Mutating a minibinder against a fungal rhodanese domain-containing protein

The target is a rhodanese domain-containing protein from Agaricomycetes.

Target sequence: MSPQPLFRYITSKELAELIKSGKEPRKDYVVIDVRDEDFAGGNIVNCLPSPSKTFEDTLDSLLKDTKDVPKVIFHCALSQQRGPWAALRYARRRKADAEVTTGTDAAKAEPQEGKQEIFVLEGGFTKFQQDFKDDPQLVEKWDKEIWEEETWEEEEQDRDEEVWALDD

Starting binder: NFYLLFFYMTLDEIRKFFKKEFKKRGIKTKKEALDFYAQFSRKVGEHIFENIDEGNKKIFDFFDKWGKLYKDIKKYFR

The predicted pose of the binder on its target:
Amino acid sequence: MSPQPLFRYITSKELAELIKSGKEPRKDYVVIDVRDEDFAGGNIVNCLPSPSKTFEDTLDSLLKDTKDVPKVIFHCALSQQRGPWAALRYARRRKADAEVTTGTDAAKAEPQEGKQEIFVLEGGFTKFQQDFKDDPQLVEKWDKEIWEEETWEEEEQDRDEEVWALDD
Amino acid sequence: NFYLLFFYMTLDEIRKFFKKEFKKRGIKTKKEALDFYAQFSRKVGEHIFENIDEGNKKIFDFFDKWGKLYKDIKKYFR
């Protein structure tokens, strides 16, 4: 009766263990990074960038290219919206394709081939780089100016903060 | 549906909502504010992604508004 979730969350520690487990990226698991312009500042090693703004245009190819990958992990910067959105779209398409290709009883198909686990990385790249920025087996191209200068970027934001102004 | 309203709200309307909720709940630290943001934004997303047409390009405006809200919260809760 309870519907099965279309994806689960995975922690940064769990993903790090998977990456270091001897599993092969893009074959045993794939990390799909859906960040857009905020991709700068580093990424998880061997990730597959699929920016959210063009995700729909590339989804068919993504589904085809990752069909046999048993673990698929989506993330964005914080994994609150873009990551879950992309994971759901991927999962719904995967489920729909399975129902068409396995015939009349796709819902009763044994968990055999084609079983994928779909995850969203809890905390996104923001949490992952906090935990692992110093480990080149996990994070590449880490740029401390981007992550240590968040307050600098806040100065550039802006003039429409009247509503958010100080109490009073 | 209450959460679906957030797809259509302006950034200023969402800012006012969060400011009011922070005061109502006694949220005074950055950690508390970002925890509330994380929980609430996830719940809003869940309702939107179940109910808004998958081809609706306004979803990217929604993502942009919530990204700006995140930065606002970080700025004002040192």
């Amino acid at each position: 009766m309870s519907p099965q979730p279309l994806f689960r969350y995975i922690t940064s520690k769990e993903l790090a263990e998977l990456i270091k487990s001897g599993k092969e990226p893009r074959k045993d698991y794939v990390v799909i990074d859906v960040r857009d312009e905020d991709f700068a500042g580093g990424n998880i090693v061997n990730c597959l960038p699929s920016p959210s703004k063009t995700f729909e245009d590339t989804l068919d190819s993504l589904l085809k290219d990752t069909k046999d990958v048993p673990k698929v992990i989506f993330h964005c910067a914080l994994s609150q919206q873009r990551g879950p959105w992309a994971a759901l779209r991927y999962a719904r398409r995967r489920k729909a394709d399975a129902e068409v290709t396995t015939g009349t009883d796709a819902a009763k198909a044994e968990p055999q081939e084609g079983k994928q686990e779909i995850f969203v990385l809890e905390g996104g790249f923001t949490k992952f780089q906090q935990d692992f920025k110093d480990d080149p087996q996990l994070v590449e191209k880490w740029d401390k100016e981007i992550w240590e200068e968040e307050t600098w970027e806040e100065e550039e934001q802006d003039r429409d903060e009247e509503v958010w102004a100080l109490d009073d | 549906n209450f959460y679906l309203l957030f797809f259509y709200m302006t950034l200023d309307e969402i800012r006012k909502f969060f400011k009011k909720e922070f005061k109502k709940r006694g949220i005074k630290t950055k950690k508390e504010a970002l925890d509330f943001y994380a929980q609430f934004s996830r719940k809003v997303g869940e309702h939107i992604f179940e109910n808004i047409d998958e081809g609706n390009k306004k979803i990217f405006d929604f993502f942009d508004k919530w990204g700006k809200l995140y930065k606002d919260i970080k700025k004002y809760f040192r």

Every structure and binding outcome here was predicted by computation, and none was measured.

Step 1. The first mutations to the binder were F49N+E54D+F60H. Phe49 had rested against target Gln81, Pro84, Trp85 and Leu88, Glu54 had paired with target Arg89 and Arg92, and Phe60 had touched target Ser52, Lys53 and Trp85. With these changes, the complex was predicted to hold about as before, so the starting binder remained the working design. Asn49 covered less surface and Asp54 kept only the Arg92 salt bridge, but His60 added a hydrogen bond to target Glu56, perhaps offsetting the losses.

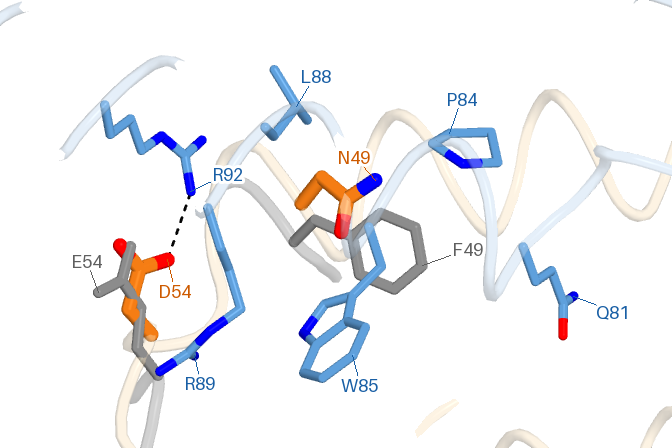
F49N+E54D near target Trp85, Leu88, Arg89 and Arg92, with old side chains gray, new ones orange and target residues blue. Only one of the repeated predictions is pictured each time, with dashes for its possible hydrogen bonds; the description keeps to bonds found in a majority of the models.

Step 2. R15K+F49N+F60H repeated two of those mutations and changed Arg15, which had paired with target Asp160 and lain against Trp164. This variant was predicted to bind worse and was dropped. Lys15 lacked the salt bridge, the binder shifted, and its Glu54 lost both arginine pairings. Together with the smaller footprint of Asn49, that may explain the decline.

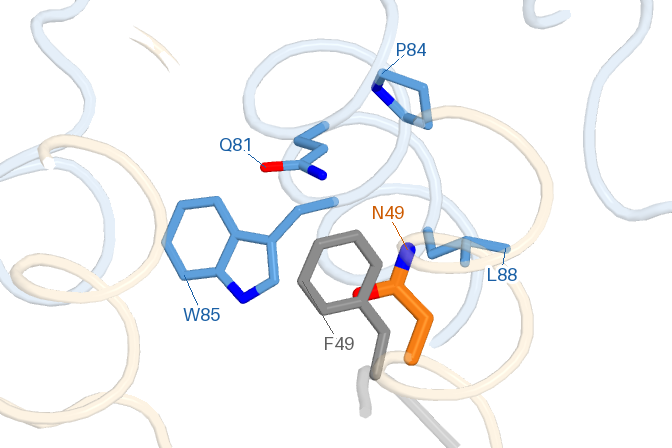
F49N beside target Gln81, Pro84, Trp85 and Leu88.

Step 3. In R42K+K74S+Y76F, Arg42 had hydrogen-bonded to target Tyr9 and Gln80 and paired with Glu122. Lys74 had paired with target Glu150, and Tyr76 had touched target Glu161 and Trp164. The mutations lowered predicted affinity. Lys42 kept the salt bridge but neither hydrogen bond, plausibly because lysine lacks arginine's broad array of donors. Ser74 made no lasting contact, and Phe76 kept only Trp164.

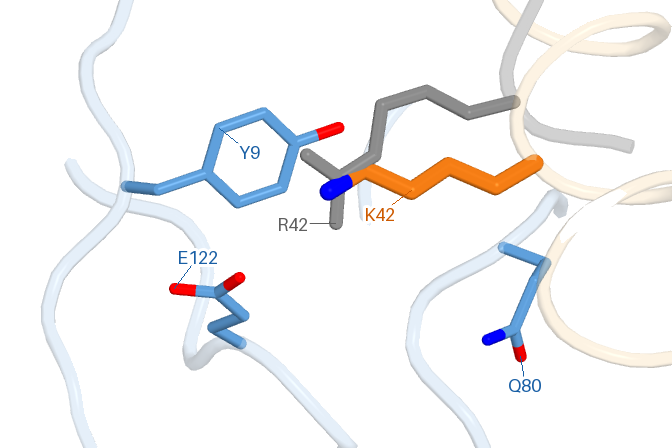
R42K with target Tyr9, Gln80 and Glu122.

Step 4. R42F+F49K+F63L changed Arg42 and Phe49 again, along with Phe63, which had lain against target Gln81, Arg82 and Trp85. Against the working design, the prediction came out far worse. The binder could not be placed reliably, so its new contacts were unknown. Removing a polar anchor and two interface rings at once was probably too much.

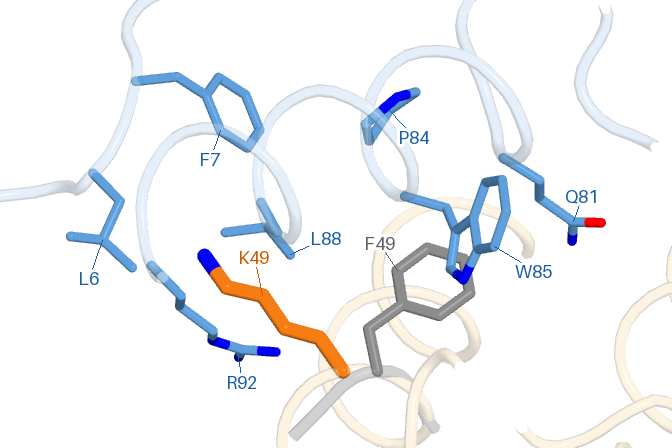
F49K laid onto the earlier design's pose, near target Pro84, Trp85 and Leu88.

Step 5. F49H+F60R+K71A replaced both phenylalanines flanking target Trp85, plus Lys71, which had only grazed target Gln157. Owing to this set, the modelled complex weakened greatly. His49 kept most of the old contacts, but Arg60 left Trp85 and bonded only to the backbone of target Lys53, and the binder shifted. A ring at position 60 may suit the tryptophan better than a flexible, charged chain.

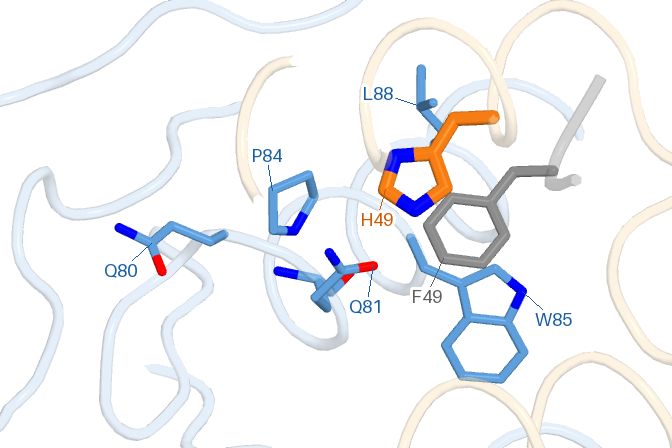
F49H beside target Gln81, Pro84, Trp85 and Leu88.

Step 6. Before D12L+K23Y+S41Y, Asp12 had touched target Val163, Lys23 had no stable partner, and Ser41 had made a backbone hydrogen bond with target Gln81. The variant was expected to bind far worse, and no dependable pose emerged. Tyrosine may have been too bulky at position 41, though no contacts were available to confirm this.

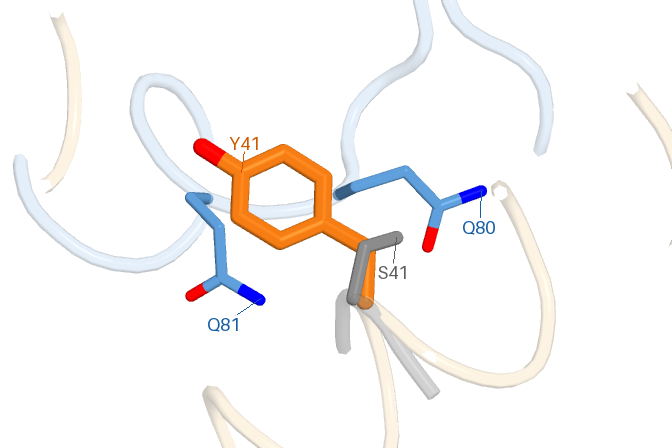
S41Y next to target Gln80 and Gln81.

Step 7. F49E+E54F+L69F altered Phe49 on the target's Trp85 patch, Glu54 at its two arginines, and Leu69, which had brushed target Trp164. Predicted affinity fell steeply. Glu49 paired with target Arg92 but left Gln81, Pro84 and Trp85, while Phe54 gained packing but could form no salt bridges. Phe69 settled against Trp164. Swapping the ring and the acid probably mismatched both with their surroundings.

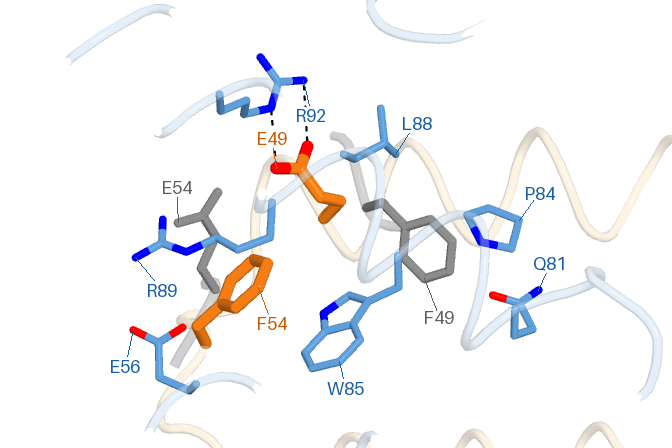
F49E+E54F among target Trp85, Leu88, Arg89 and Arg92.

Step 8. In G67D+D72S+K75R, Gly67 had no steady partner, Asp72 had lain against target Trp164, and Lys75 had paired with target Glu161. The prediction was better, and this became the working design. Asp67 formed a salt bridge with target Arg82, Ser72 stayed on Trp164, and Arg75 moved against target Asp158. The new charge pair may have helped, as may removing an acid beside the target's acidic tail, but neither was tested alone.

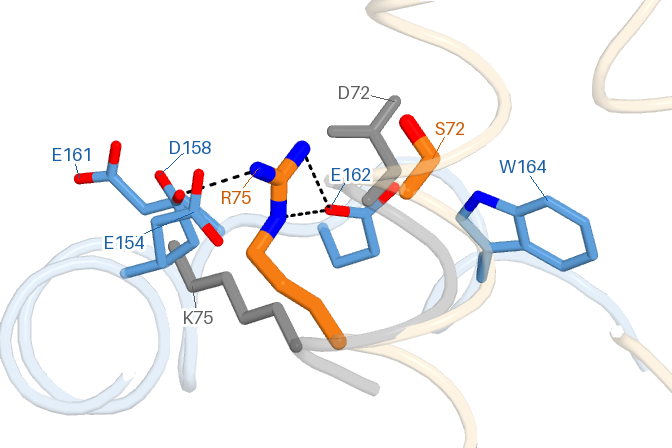
K75R+D72S near target Asp158, Glu161 and Trp164.

Step 9. S41R+Y70F+R75K changed Ser41, beside target Gln80 and Gln81, Tyr70, on target Leu78, and Arg75, on target Asp158. With these mutations, the complex was predicted to be much weaker, and its geometry was too uncertain to read. As in step 6, a large residue had replaced Ser41, so crowding was one possible cause.

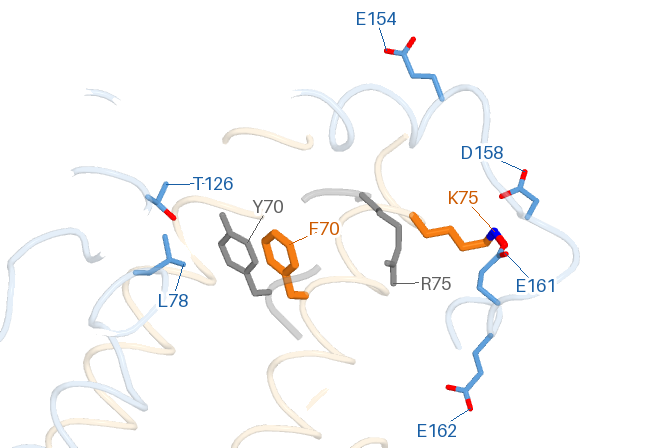
R75K+Y70F with target Leu78, Asp158 and Glu161.

Step 10. For E50D+D67Q+Y70L, the old contacts were salt bridges from Glu50 to target Arg92 and from Asp67 to target Arg82, plus Tyr70 against Leu78. Predicted binding was far poorer. Asp50 kept its bridge, but neutral Gln67 and the smaller Leu70 scarcely reached their partners, and binder Glu54 came away from target Arg89. Lost charge pairing and lost packing could both have contributed.

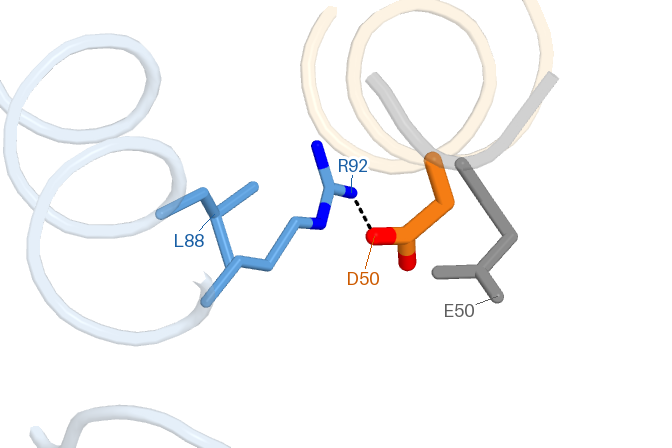
E50D beside target Leu88 and Arg92.

Step 11. R15K+K30R+F60H changed Arg15, now touching only target Trp164, Lys30, which had no regular contact, and Phe60, on target Ser52, Lys53 and Trp85. The mutations raised predicted affinity and were carried forward. Lys15 touched target Val163 as well as Trp164, Arg30 paired with target Glu150, and His60 bonded to target Glu56 while staying on Trp85. Histidine offers both a ring and a hydrogen-bonding group, but R15K and F60H had also appeared in the poorer step 2, so their value probably depended on context.

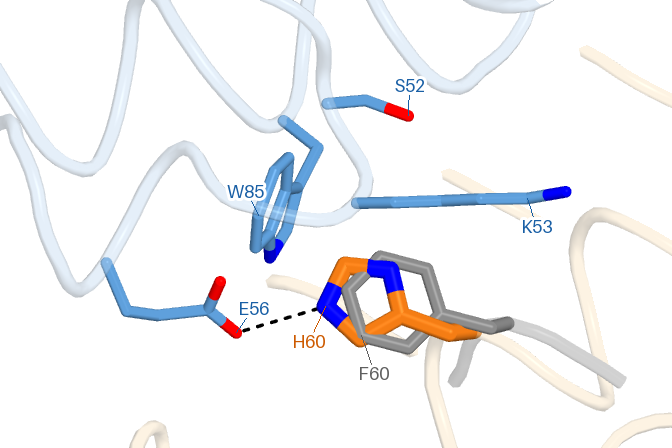
F60H with target Ser52, Lys53, Glu56 and Trp85.

Step 12. In K15E+K19R+S41T, Lys15 had covered target Val163 and Trp164, Lys19 had gripped the nearby target backbone and paired with Asp167, and Ser41 had bonded to target Gln81. The prediction fell below the working design. Glu15 found target Arg159, but Arg19 lost the Asp167 bridge, and Thr41 packed without the hydrogen bond. Those polar losses may have outweighed the gains.

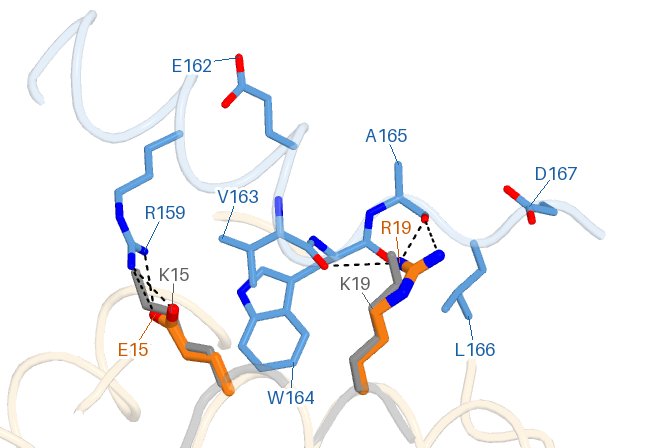
K19R+K15E along target Arg159, Val163, Trp164 and Asp167.

Step 13. K15R+R42N+I73A replaced two residues on target Trp164, Lys15 and Ile73, along with Arg42 at target Tyr9, Gln80 and Glu122. The modelled complex weakened markedly. Arg15 gained a bridge to target Glu161, but Asn42 bonded only to Tyr9, Ala73 hardly reached Trp164, and the binder shifted. Shortening side chains at two separate patches likely loosened the fit.

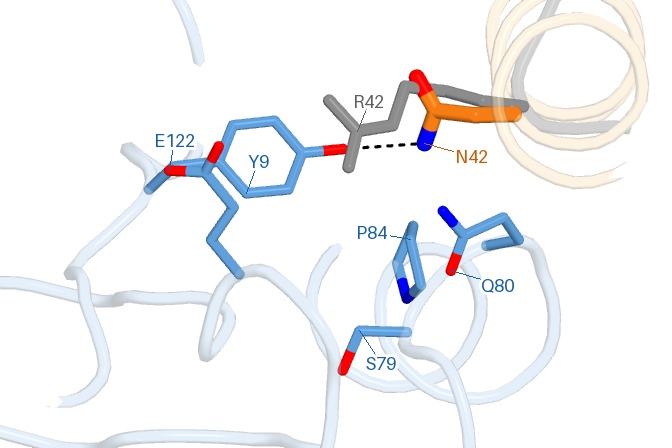
R42N near target Tyr9, Gln80 and Glu122.

Step 14. Before R30H+L69F+Y70N, Arg30 had paired with target Glu150, Leu69 had packed against target Trp164, and Tyr70 had covered target Leu78. This variant was predicted to bind much worse. Phe69 stayed on Trp164, but His30 lost its partner and Asn70 only skimmed Leu78. Histidine is shorter than arginine and mostly uncharged, and asparagine offers little nonpolar surface, which could explain both losses.

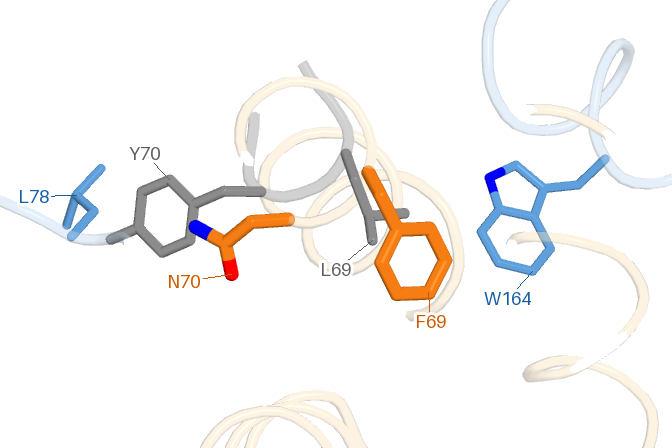
L69F+Y70N with target Leu78 and Trp164.

Step 15. K15R+K23L+E54Q changed Lys15 on target Val163 and Trp164, the unpartnered Lys23, and Glu54, paired with target Arg92. Expected affinity dropped. Arg15 only grazed Trp164, Leu23 found no partner, and Gln54 replaced the salt bridge with a hydrogen bond. Looser packing and the missing negative charge were both plausible causes.

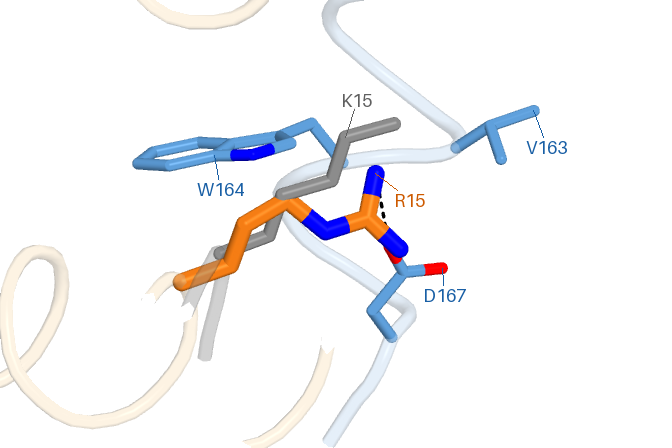
K15R beside target Val163, Trp164 and Asp167.

Step 16. F18L+F22I+R42V replaced two rings on target Trp164 and the arginine at target Tyr9, Gln80 and Glu122. The computed result was worse than the working design. Leu18 and Ile22 still touched Trp164, but Val42 reached only Gln80, and binder Glu54 lost its Arg92 bridge. Losing the polar network of Arg42 probably contributed.

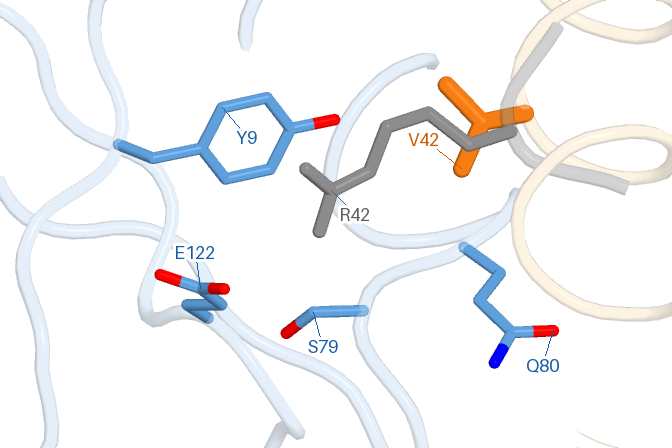
R42V with target Tyr9, Gln80 and Glu122.

The best design came from step 11 and carried R15K+K30R+F60H+G67D+D72S+K75R. It was predicted to bind far better than the start, with a confidently modelled interface.

Final binder: NFYLLFFYMTLDEIKKFFKKEFKKRGIKTRKEALDFYAQFSRKVGEHIFENIDEGNKKIHDFFDKWDKLYKSIKRYFR

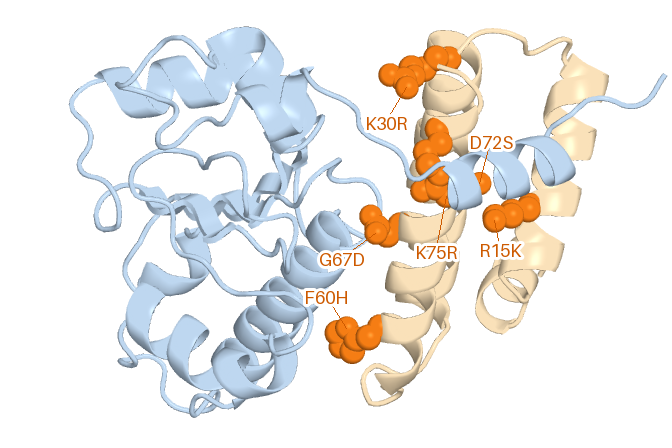
The final complex, with the target pale blue, the binder pale orange and the side chains that differ from the start as orange spheres.

The predictions favored a binder that covered two target tryptophans, although mutations always came in groups, so each preference is an inference. Around target Trp85 and Gln81, they favored rings: Phe49, Phe62, Phe63, Trp66 and His60, which also bonded to target Glu56. Asn49 was tolerated in one combination. Target Trp164 was enclosed by the binder's Phe18, Phe22, Leu69, Ile73 and Tyr76 and the long chains of Lys15 and Lys19, while Tyr70 covered target Leu78.

Around these patches, the predictions favored complementary charges. Binder Arg42 met target Glu122 and Gln80, and an acid at position 54 met target Arg92. Binder Lys19, Arg30 and Arg75 paired with the acidic tail at Asp167, Glu150, and Glu156 and Asp160, respectively, with neutral Ser72 bonding nearby. Asp67 arrived with a gain, but its salt bridge was absent from the final model. The changes to avoid, judging by the predictions, were replacing Arg42 or Tyr70, enlarging Ser41, putting a charge at position 49, neutralizing position 54 and trimming the side chains around target Trp164.